Target, the tail tube protein of a Planctomycetota bacterium: MAINANGKFQNVKASLEKYIGDNLVITEGLTMDFEGKPFEGTGMAEWIEERILGSGSRDFHRQVSSSATGQTTQIILNMNIFVNPDKTTKTNRHYEIRDIVADYFKIGTQIALYDFSNNDWATSLQEMEVREIITDRPIPDLDFLMYSFTVGIAWLESW

Starting minibinder: GLVSKKEFRKIFLKWLNEMIKEGKLKEQDDNNLKDFLKFLSEKSGIDYEKEEEKAEDPNSEFYEHYQIFKKAMDFFFDYFH

In silico complex, binder last:
Amino acid sequence: MAINANGKFQNVKASLEKYIGDNLVITEGLTMDFEGKPFEGTGMAEWIEERILGSGSRDFHRQVSSSATGQTTQIILNMNIFVNPDKTTKTNRHYEIRDIVADYFKIGTQIALYDFSNNDWATSLQEMEVREIITDRPIPDLDFLMYSFTVGIAWLESW
Amino acid sequence: GLVSKKEFRKIFLKWLNEMIKEGKLKEQDDNNLKDFLKFLSEKSGIDYEKEEEKAEDPNSEFYEHYQIFKKAMDFFFDYFH
């Protein structure tokens, strides 16, 4: 049995980044440094670094139906907030950005998984789910106001 | 006045996702702006079709809205096409 579209990590990455793009970039006007895209932070007032850190955990499942075998897989989505203190008068801007991010990544939030490999952004294959908040804390740094927000997101892979 | 920048962004996202779902979004097509401004006018009750001529005027309120539109469209096509 070949890997189904819901088992292709290219679809998971693209779908997570579509969700981030729609909500954090388009709706909220925030600047993203997406994994794998060139980004120059010099001169920027603030941005969010998005990194997919791979699976932090997963449950293994046996046969889930007469026609499918599958597993619940979890991916770790790390979002590091950077604020240049020289370009803001606020000492708490990284917390404000954290609050925006957290509103979109509450435990139980559902995120559509699309078949990016076939350029299909219209039909969700399933909903992935935010299962846990792994990191939710400011990060001491000499140059930036930093805050780290990391979630575990799960979906059902089947083949 | 025009809608807030935040409301503009929300309406834009709604429009974008409807266009994607219906298969109507055309890469690098000047008609995307016209289609969006019609949608925005319907949702806001403000006549944005008259504002299009002000898109390149840095002193207009619409200039900032147009910059949001351009950046968001460029972002979409760069990251998801």

All structures and binding effects described here were predicted computationally rather than measured.

## Variant 1: R9→Q + F76→E

Binder R9, in helix 1, lay against target I26 and T27 and hydrogen-bonded to the I26 backbone; binder F76, in helix 4, had no consistent target contact. The double mutant was predicted to bind far less avidly than the parent, here the starting design, and was discarded. No reliable complex was obtained. Losing the arginine contacts or disturbing the binder's own packing could each have contributed.

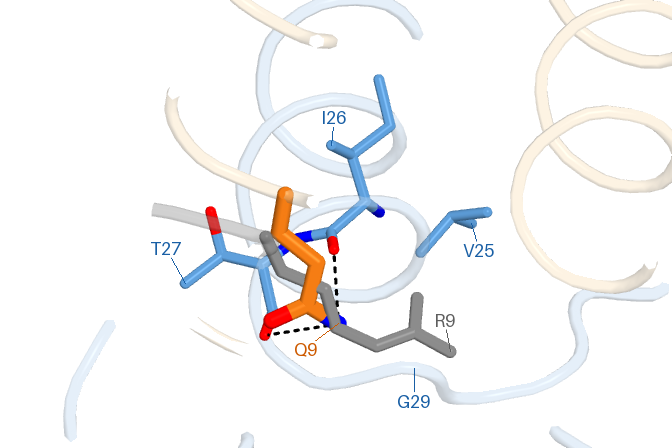
R9→Q near target V25, I26 and T27, with the old side chain gray, the new one orange and target residues blue. Throughout, dashed lines are the polar contacts of just the one model drawn; the text follows the consensus of the predictions, so the two can differ.

## Variant 2: R9→K + F80→M

R9 was replaced together with helix 4 residue F80, which rested on target E17, K18 and W121. Bearing both substitutions, the binder was expected to bind much less strongly, and the parent was kept. Its placement on the target was uncertain. Keeping a positive charge at 9 and a hydrophobic side chain at 80 was apparently insufficient.

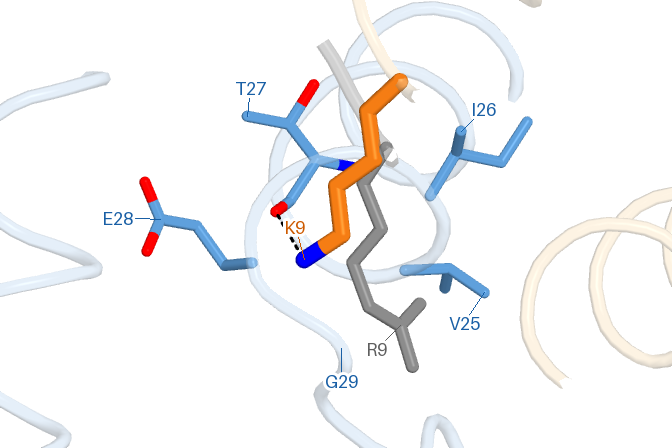
R9→K beside target residues V25 to G29.

## Variant 3: K14→E

Binder K14, in helix 1, had no persistent partner on the target. Introducing glutamate produced essentially no shift in predicted binding, and the change was not retained. E14 also stayed out of contact, which probably explained why the charge reversal was tolerated.

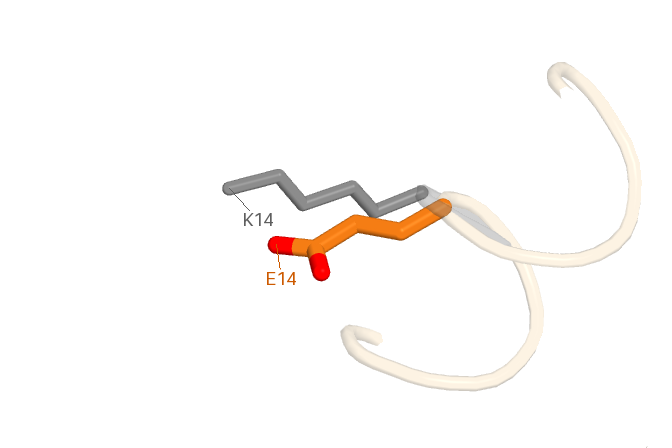
K14→E, with no target residue near enough to be drawn.

## Variant 4: Y79→E + F80→V

In helix 4, Y79 contacted target F34 and K37, while its neighbor F80 met target E17, K18 and W121. Compared with the parent, the variant bound far more weakly in the prediction and was dropped. It could not be docked with confidence. Removing adjacent aromatic rings plausibly cost too much packing surface, although their contributions were not separated.

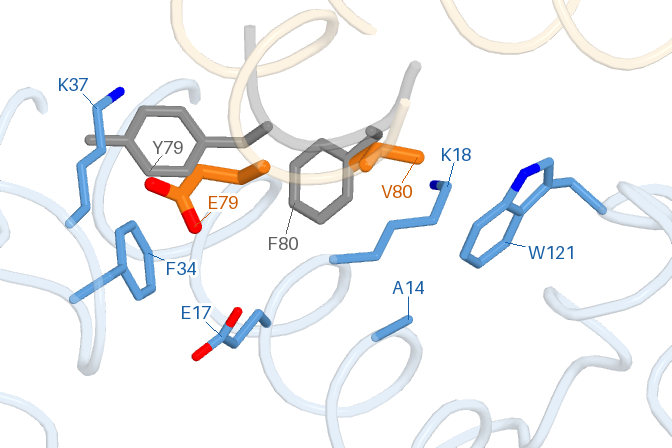
Y79→E + F80→V among target E17, K18, F34, K37 and W121.

## Variant 5: Y79→N

Binder Y79, lying against target F34 and K37, was next changed alone. The change was judged favorable for predicted binding, and this variant became the parent. N79 kept both partners, and binder F80 gained contact with target G21. A ring was thus unnecessary at 79, and the smaller, neutral amide may have let F80 settle closer to the target helix.

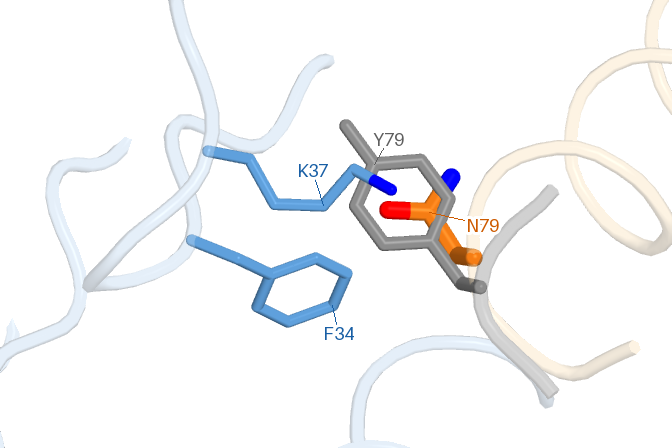
Y79→N beside target F34 and K37.

## Variant 6: M19→Q

Binder M19, in helix 1, did not consistently reach the target. With glutamine in its place, the binder was expected to track the parent closely, and methionine was kept. Q19 likewise found no partner, suggesting that added polarity here mattered little to the interface.

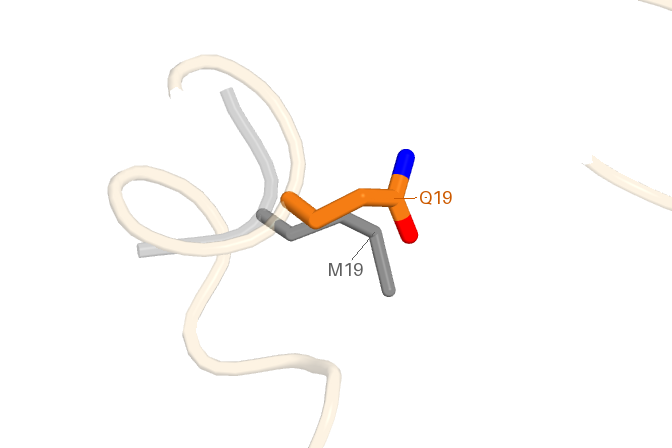
M19→Q, with no target residue within drawing distance.

## Variant 7: D78→S + F80→Y

Binder D78, in helix 4, hydrogen-bonded through its backbone to target K37, and F80 touched target E17, K18, G21 and W121. The mutant was predicted to bind less avidly than the parent and was set aside. S78 preserved the backbone bond. Y80 hydrogen-bonded to target D22 and to the backbones of K18 and D22, but lost E17. The new bonds may not have repaid the cost of stripping water from the hydroxyl, though the serine could also have contributed.

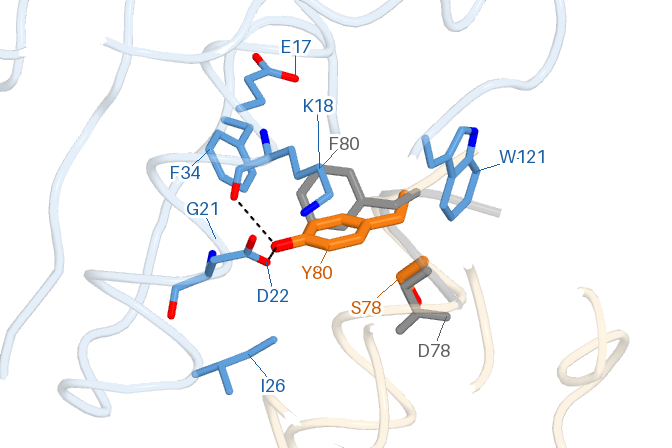
D78→S + F80→Y with target E17, K18, G21, D22 and W121.

## Variant 8: N17→S

Binder N17, in helix 1, formed a hydrogen bond with target K18. Bearing serine, the binder bound less strongly in the model, so asparagine stayed. S17 made no lasting contact, and binder K21 lost its hold on target A122. Serine was probably too short to maintain a bond that helped position this part of the helix.

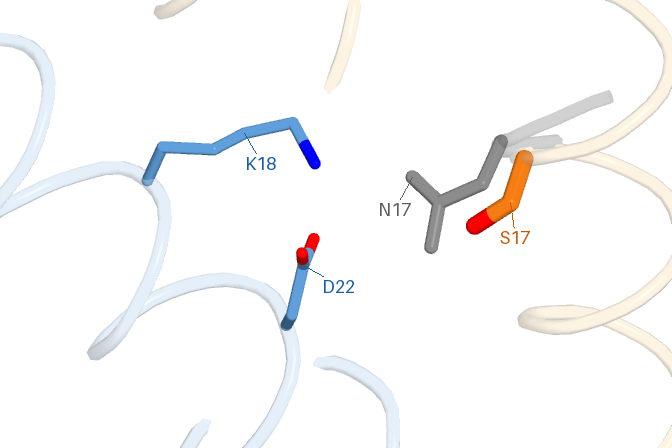
N17→S near target K18 and D22.

## Variant 9: N32→L + F76→W

Binder N32, in helix 2, had no regular target contact, while F76 only grazed target W121 in this parent. Introducing both changes improved predicted binding, and both were carried forward. L32 remained out of contact, W76 brushed target K18, and binder F80 lost target G21. These contacts did not explain the gain, which could not be assigned to either change.

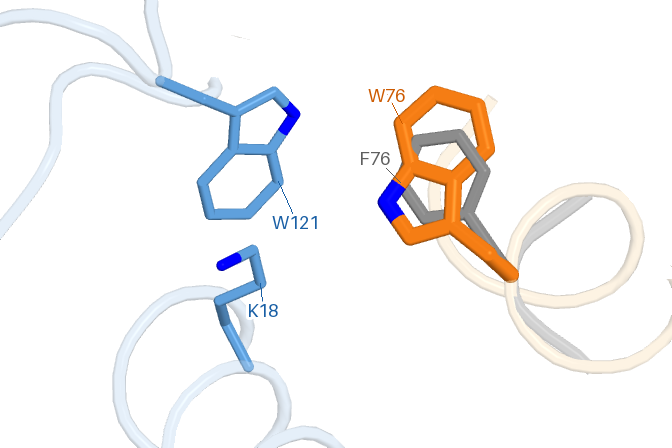
F76→W near target K18 and W121.

## Variant 10: R9→Q + I20→V

In helix 1, R9 engaged target I26 and T27, and I20 leaned on target W121. Relative to the parent, the variant was computed to bind far more weakly and was rejected. No dependable binding geometry emerged. Glutamine may have lacked the reach or charge of arginine, and the smaller valine may have covered W121 less well.

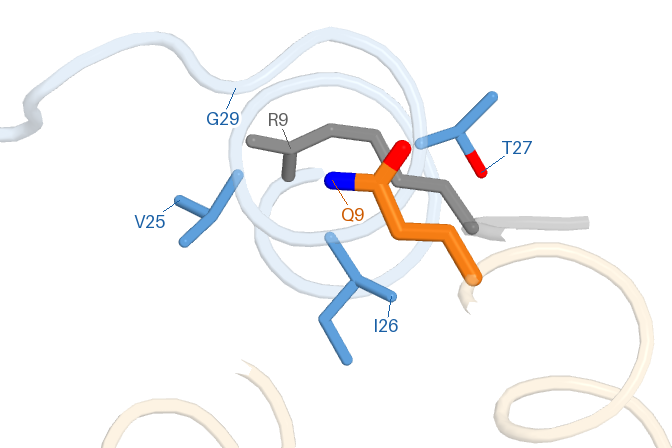
R9→Q with target V25, I26, T27 and G29.

## Variant 11: R9→N + F80→T

These changes shortened binder R9, which met target I26 and T27, and binder F80, which met target E17, K18 and W121. The pair was judged strongly unfavorable for predicted binding and was not adopted. The complex was poorly defined, plausibly because small polar side chains could not fill either site.

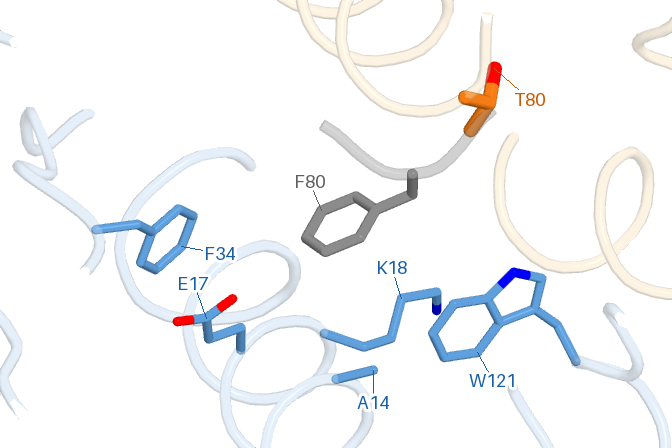
F80→T near target E17, K18 and W121, with the variant superimposed on the parent's pose.

## Variant 12: A72→N

Binder A72, in helix 4, made only marginal contact with target I26. With asparagine included, the binder was expected to outbind the parent, which it replaced. N72 sat against I26, suggesting that a modestly larger side chain closed a gap left by alanine.

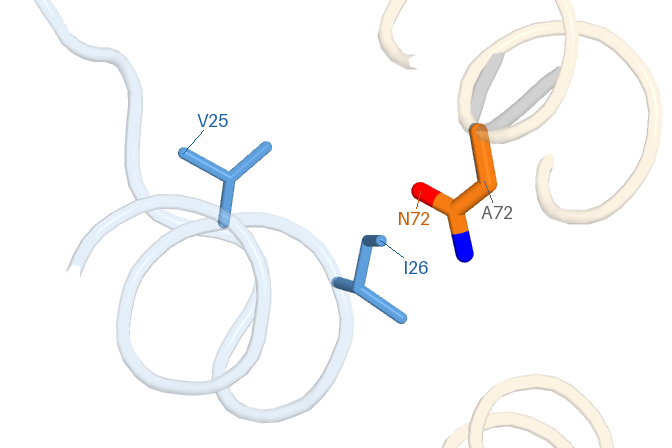
A72→N beside target V25 and I26.

## Variant 13: K21→I + F75→I

Binder K21, in helix 1, touched target A122, and F75, in helix 4, spanned target G21, V25, I26 and F34. The mutant was predicted to bind less avidly than the parent and was discarded. I21 retained A122, but I75 only skimmed V25 and F34. Binder F80 gained target A14, whereas binder K6 lost its salt bridge to target E28, and binder R9 and N79 lost target T27 and F34, respectively. Removal of the ring seemed the likelier cause, although this variant did not isolate it.

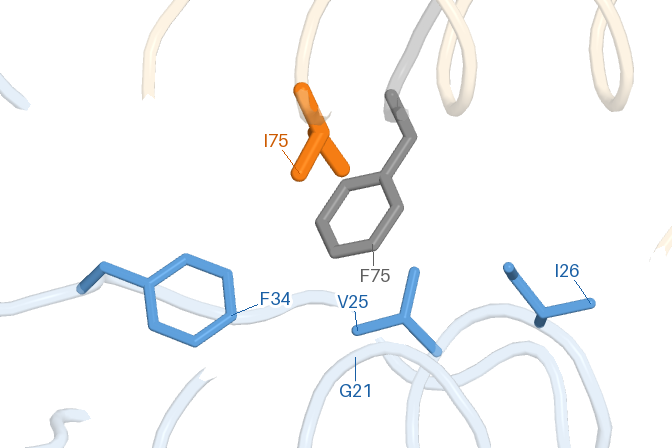
F75→I facing target G21, V25, I26 and F34.

## Variant 14: L13→K

Binder L13, in helix 1, rested against target D22 and I26. Bearing lysine, the binder was modelled to bind less strongly, and leucine was retained. K13 kept D22 and hydrogen-bonded to target N23, but neither it nor binder R9 still packed against I26. The polar bond apparently did not compensate for reduced hydrophobic coverage.

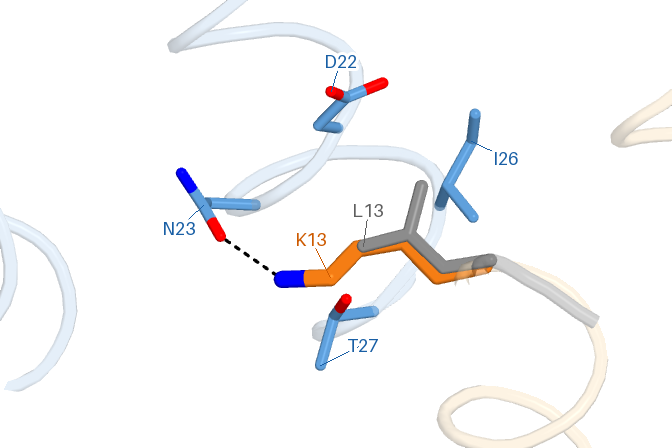
L13→K near target D22, N23, I26 and T27.

## Variant 15: F75→T

Binder F75, which covered target G21, V25, I26 and F34, was now changed alone. Introducing threonine caused a large decline in predicted binding, and the parent stood. T75 reached only V25. Binder K71 gained hydrogen bonds to target T31 and the L30 backbone, but the binder's K6 salt bridge and N79 packing against target K37 disappeared. This largely nonpolar patch probably needed a broad side chain to seat the binder.

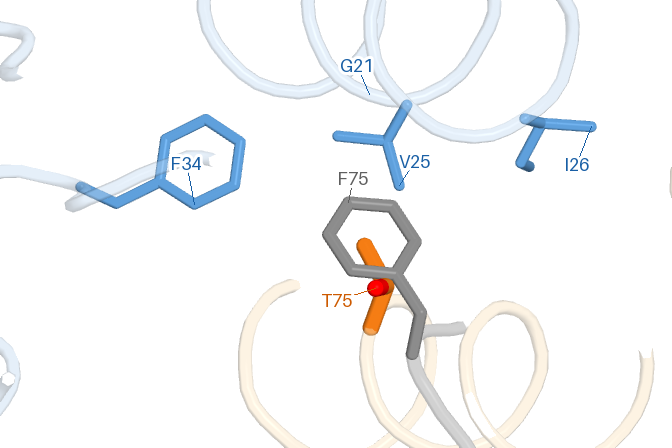
F75→T opposite target G21, V25, I26 and F34.

## Variant 16: F80→W

Binder F80 contacted target E17, K18 and W121, and in this parent its backbone also hydrogen-bonded to W121. With tryptophan present, the binder was expected to underperform the parent and was not kept. W80 held those packing partners and added target G21, but the backbone bond was lost, as was the bond from binder N17 to target K18. The larger ring may have pushed these polar groups out of alignment.

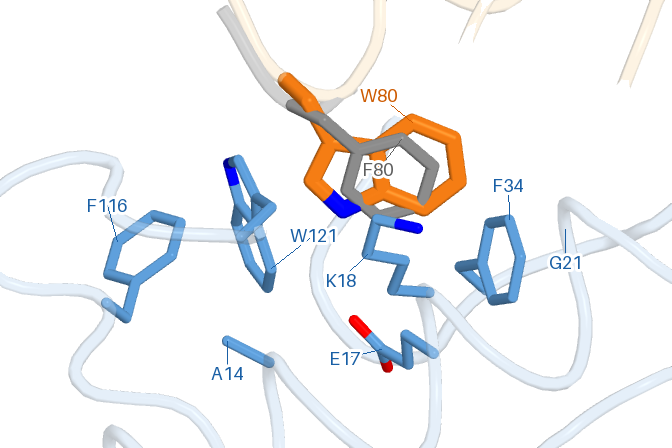
F80→W among target E17, K18, G21 and W121.

## Variant 17: K10→Y + F80→Y

Binder K10, in helix 1, lightly touched target T27, while F80 occupied its site on target E17, K18 and W121. The mutant was predicted to bind far less avidly than the parent and was dropped. No trustworthy complex was available to explain this. Both variants containing Y80 fared worse, consistent with a poorly tolerated hydroxyl, but neither tested it alone.

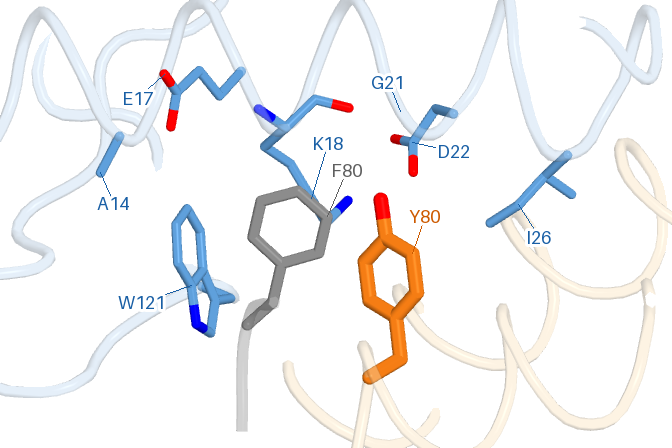
F80→Y near target E17, K18, D22 and W121, with the variant overlaid on the parent's pose.

## Variant 18: K21→L + N72→W

Binder K21 and N72 contacted target A122 and I26, respectively. Bearing both substitutions, the binder was computed to bind much less strongly, and the parent was retained. L21 kept A122, and W72 spread over target G21, V25, I26 and F34. Binder F80 gained target A14, but K6 lost its salt bridge. Binder R9 traded a hydrogen bond to the target backbone at V25 for one at T27, and packing at T27 for G29. Tryptophan may have crowded the patch used by binder F75 and displaced helix 1, though an effect of leucine was not excluded.

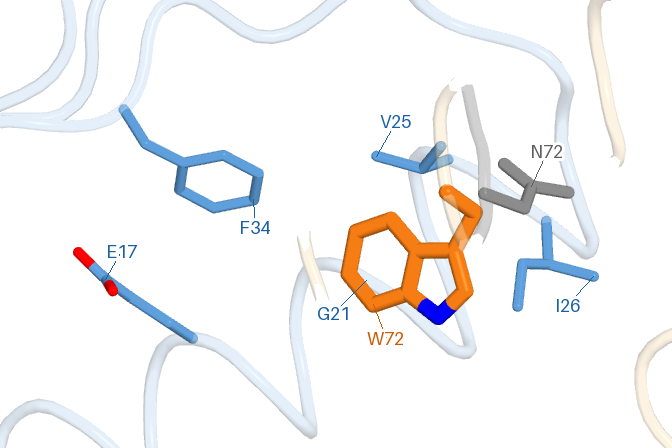
N72→W near target G21, V25, I26 and F34, with the parent binder superimposed on the new pose.

## Final design and target preferences

The best design was variant 12, carrying N32→L + A72→N + F76→W + Y79→N. It was predicted to bind far better than the starting design, with a confidently modelled interface.

Final sequence: GLVSKKEFRKIFLKWLNEMIKEGKLKEQDDNLLKDFLKFLSEKSGIDYEKEEEKAEDPNSEFYEHYQIFKKNMDFWFDNFH

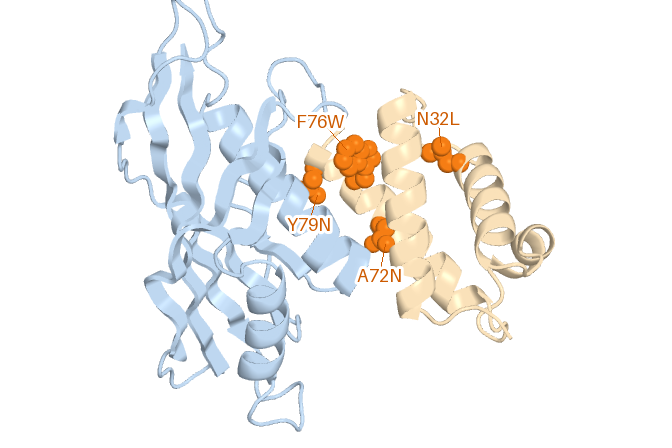
The final complex, with the target pale blue, the binder pale orange and side chains differing from the start shown as orange spheres.

The predictions favored a binder whose helices 1 and 4 closely covered the target helix around K18 and I26. In helix 4, they favored phenylalanine at 75, against target G21, V25, I26 and F34, and at 80, against target E17, K18 and W121. Compact asparagines suited 72, beside target I26, and 79, which in the final complex touched target F34 and hydrogen-bonded to K37. Binder W76 finally lay against target K18 and W121, although its benefit was never separated from that of L32.

In helix 1, the predictions favored a hydrophobic leucine at 13, over target I26, and an amide at 17 long enough to reach target K18. They also supported keeping arginine at 9, bonded to the target backbone at V25 and I26: every variant replacing it fared far worse, though each carried a second change. Binder K6, F12, I20 and K21 completed this face, meeting target E28, I26, W121 and A122, respectively, while the changes at 14 and 19 made little difference.

The predictions disfavored a small polar residue at 75, lysine at 13, serine at 17 and tryptophan at 80, and, on paired evidence only, other replacements at 80 and a bulky ring at 72. New hydrogen bonds or added bulk generally brought no predicted benefit when they displaced established contacts.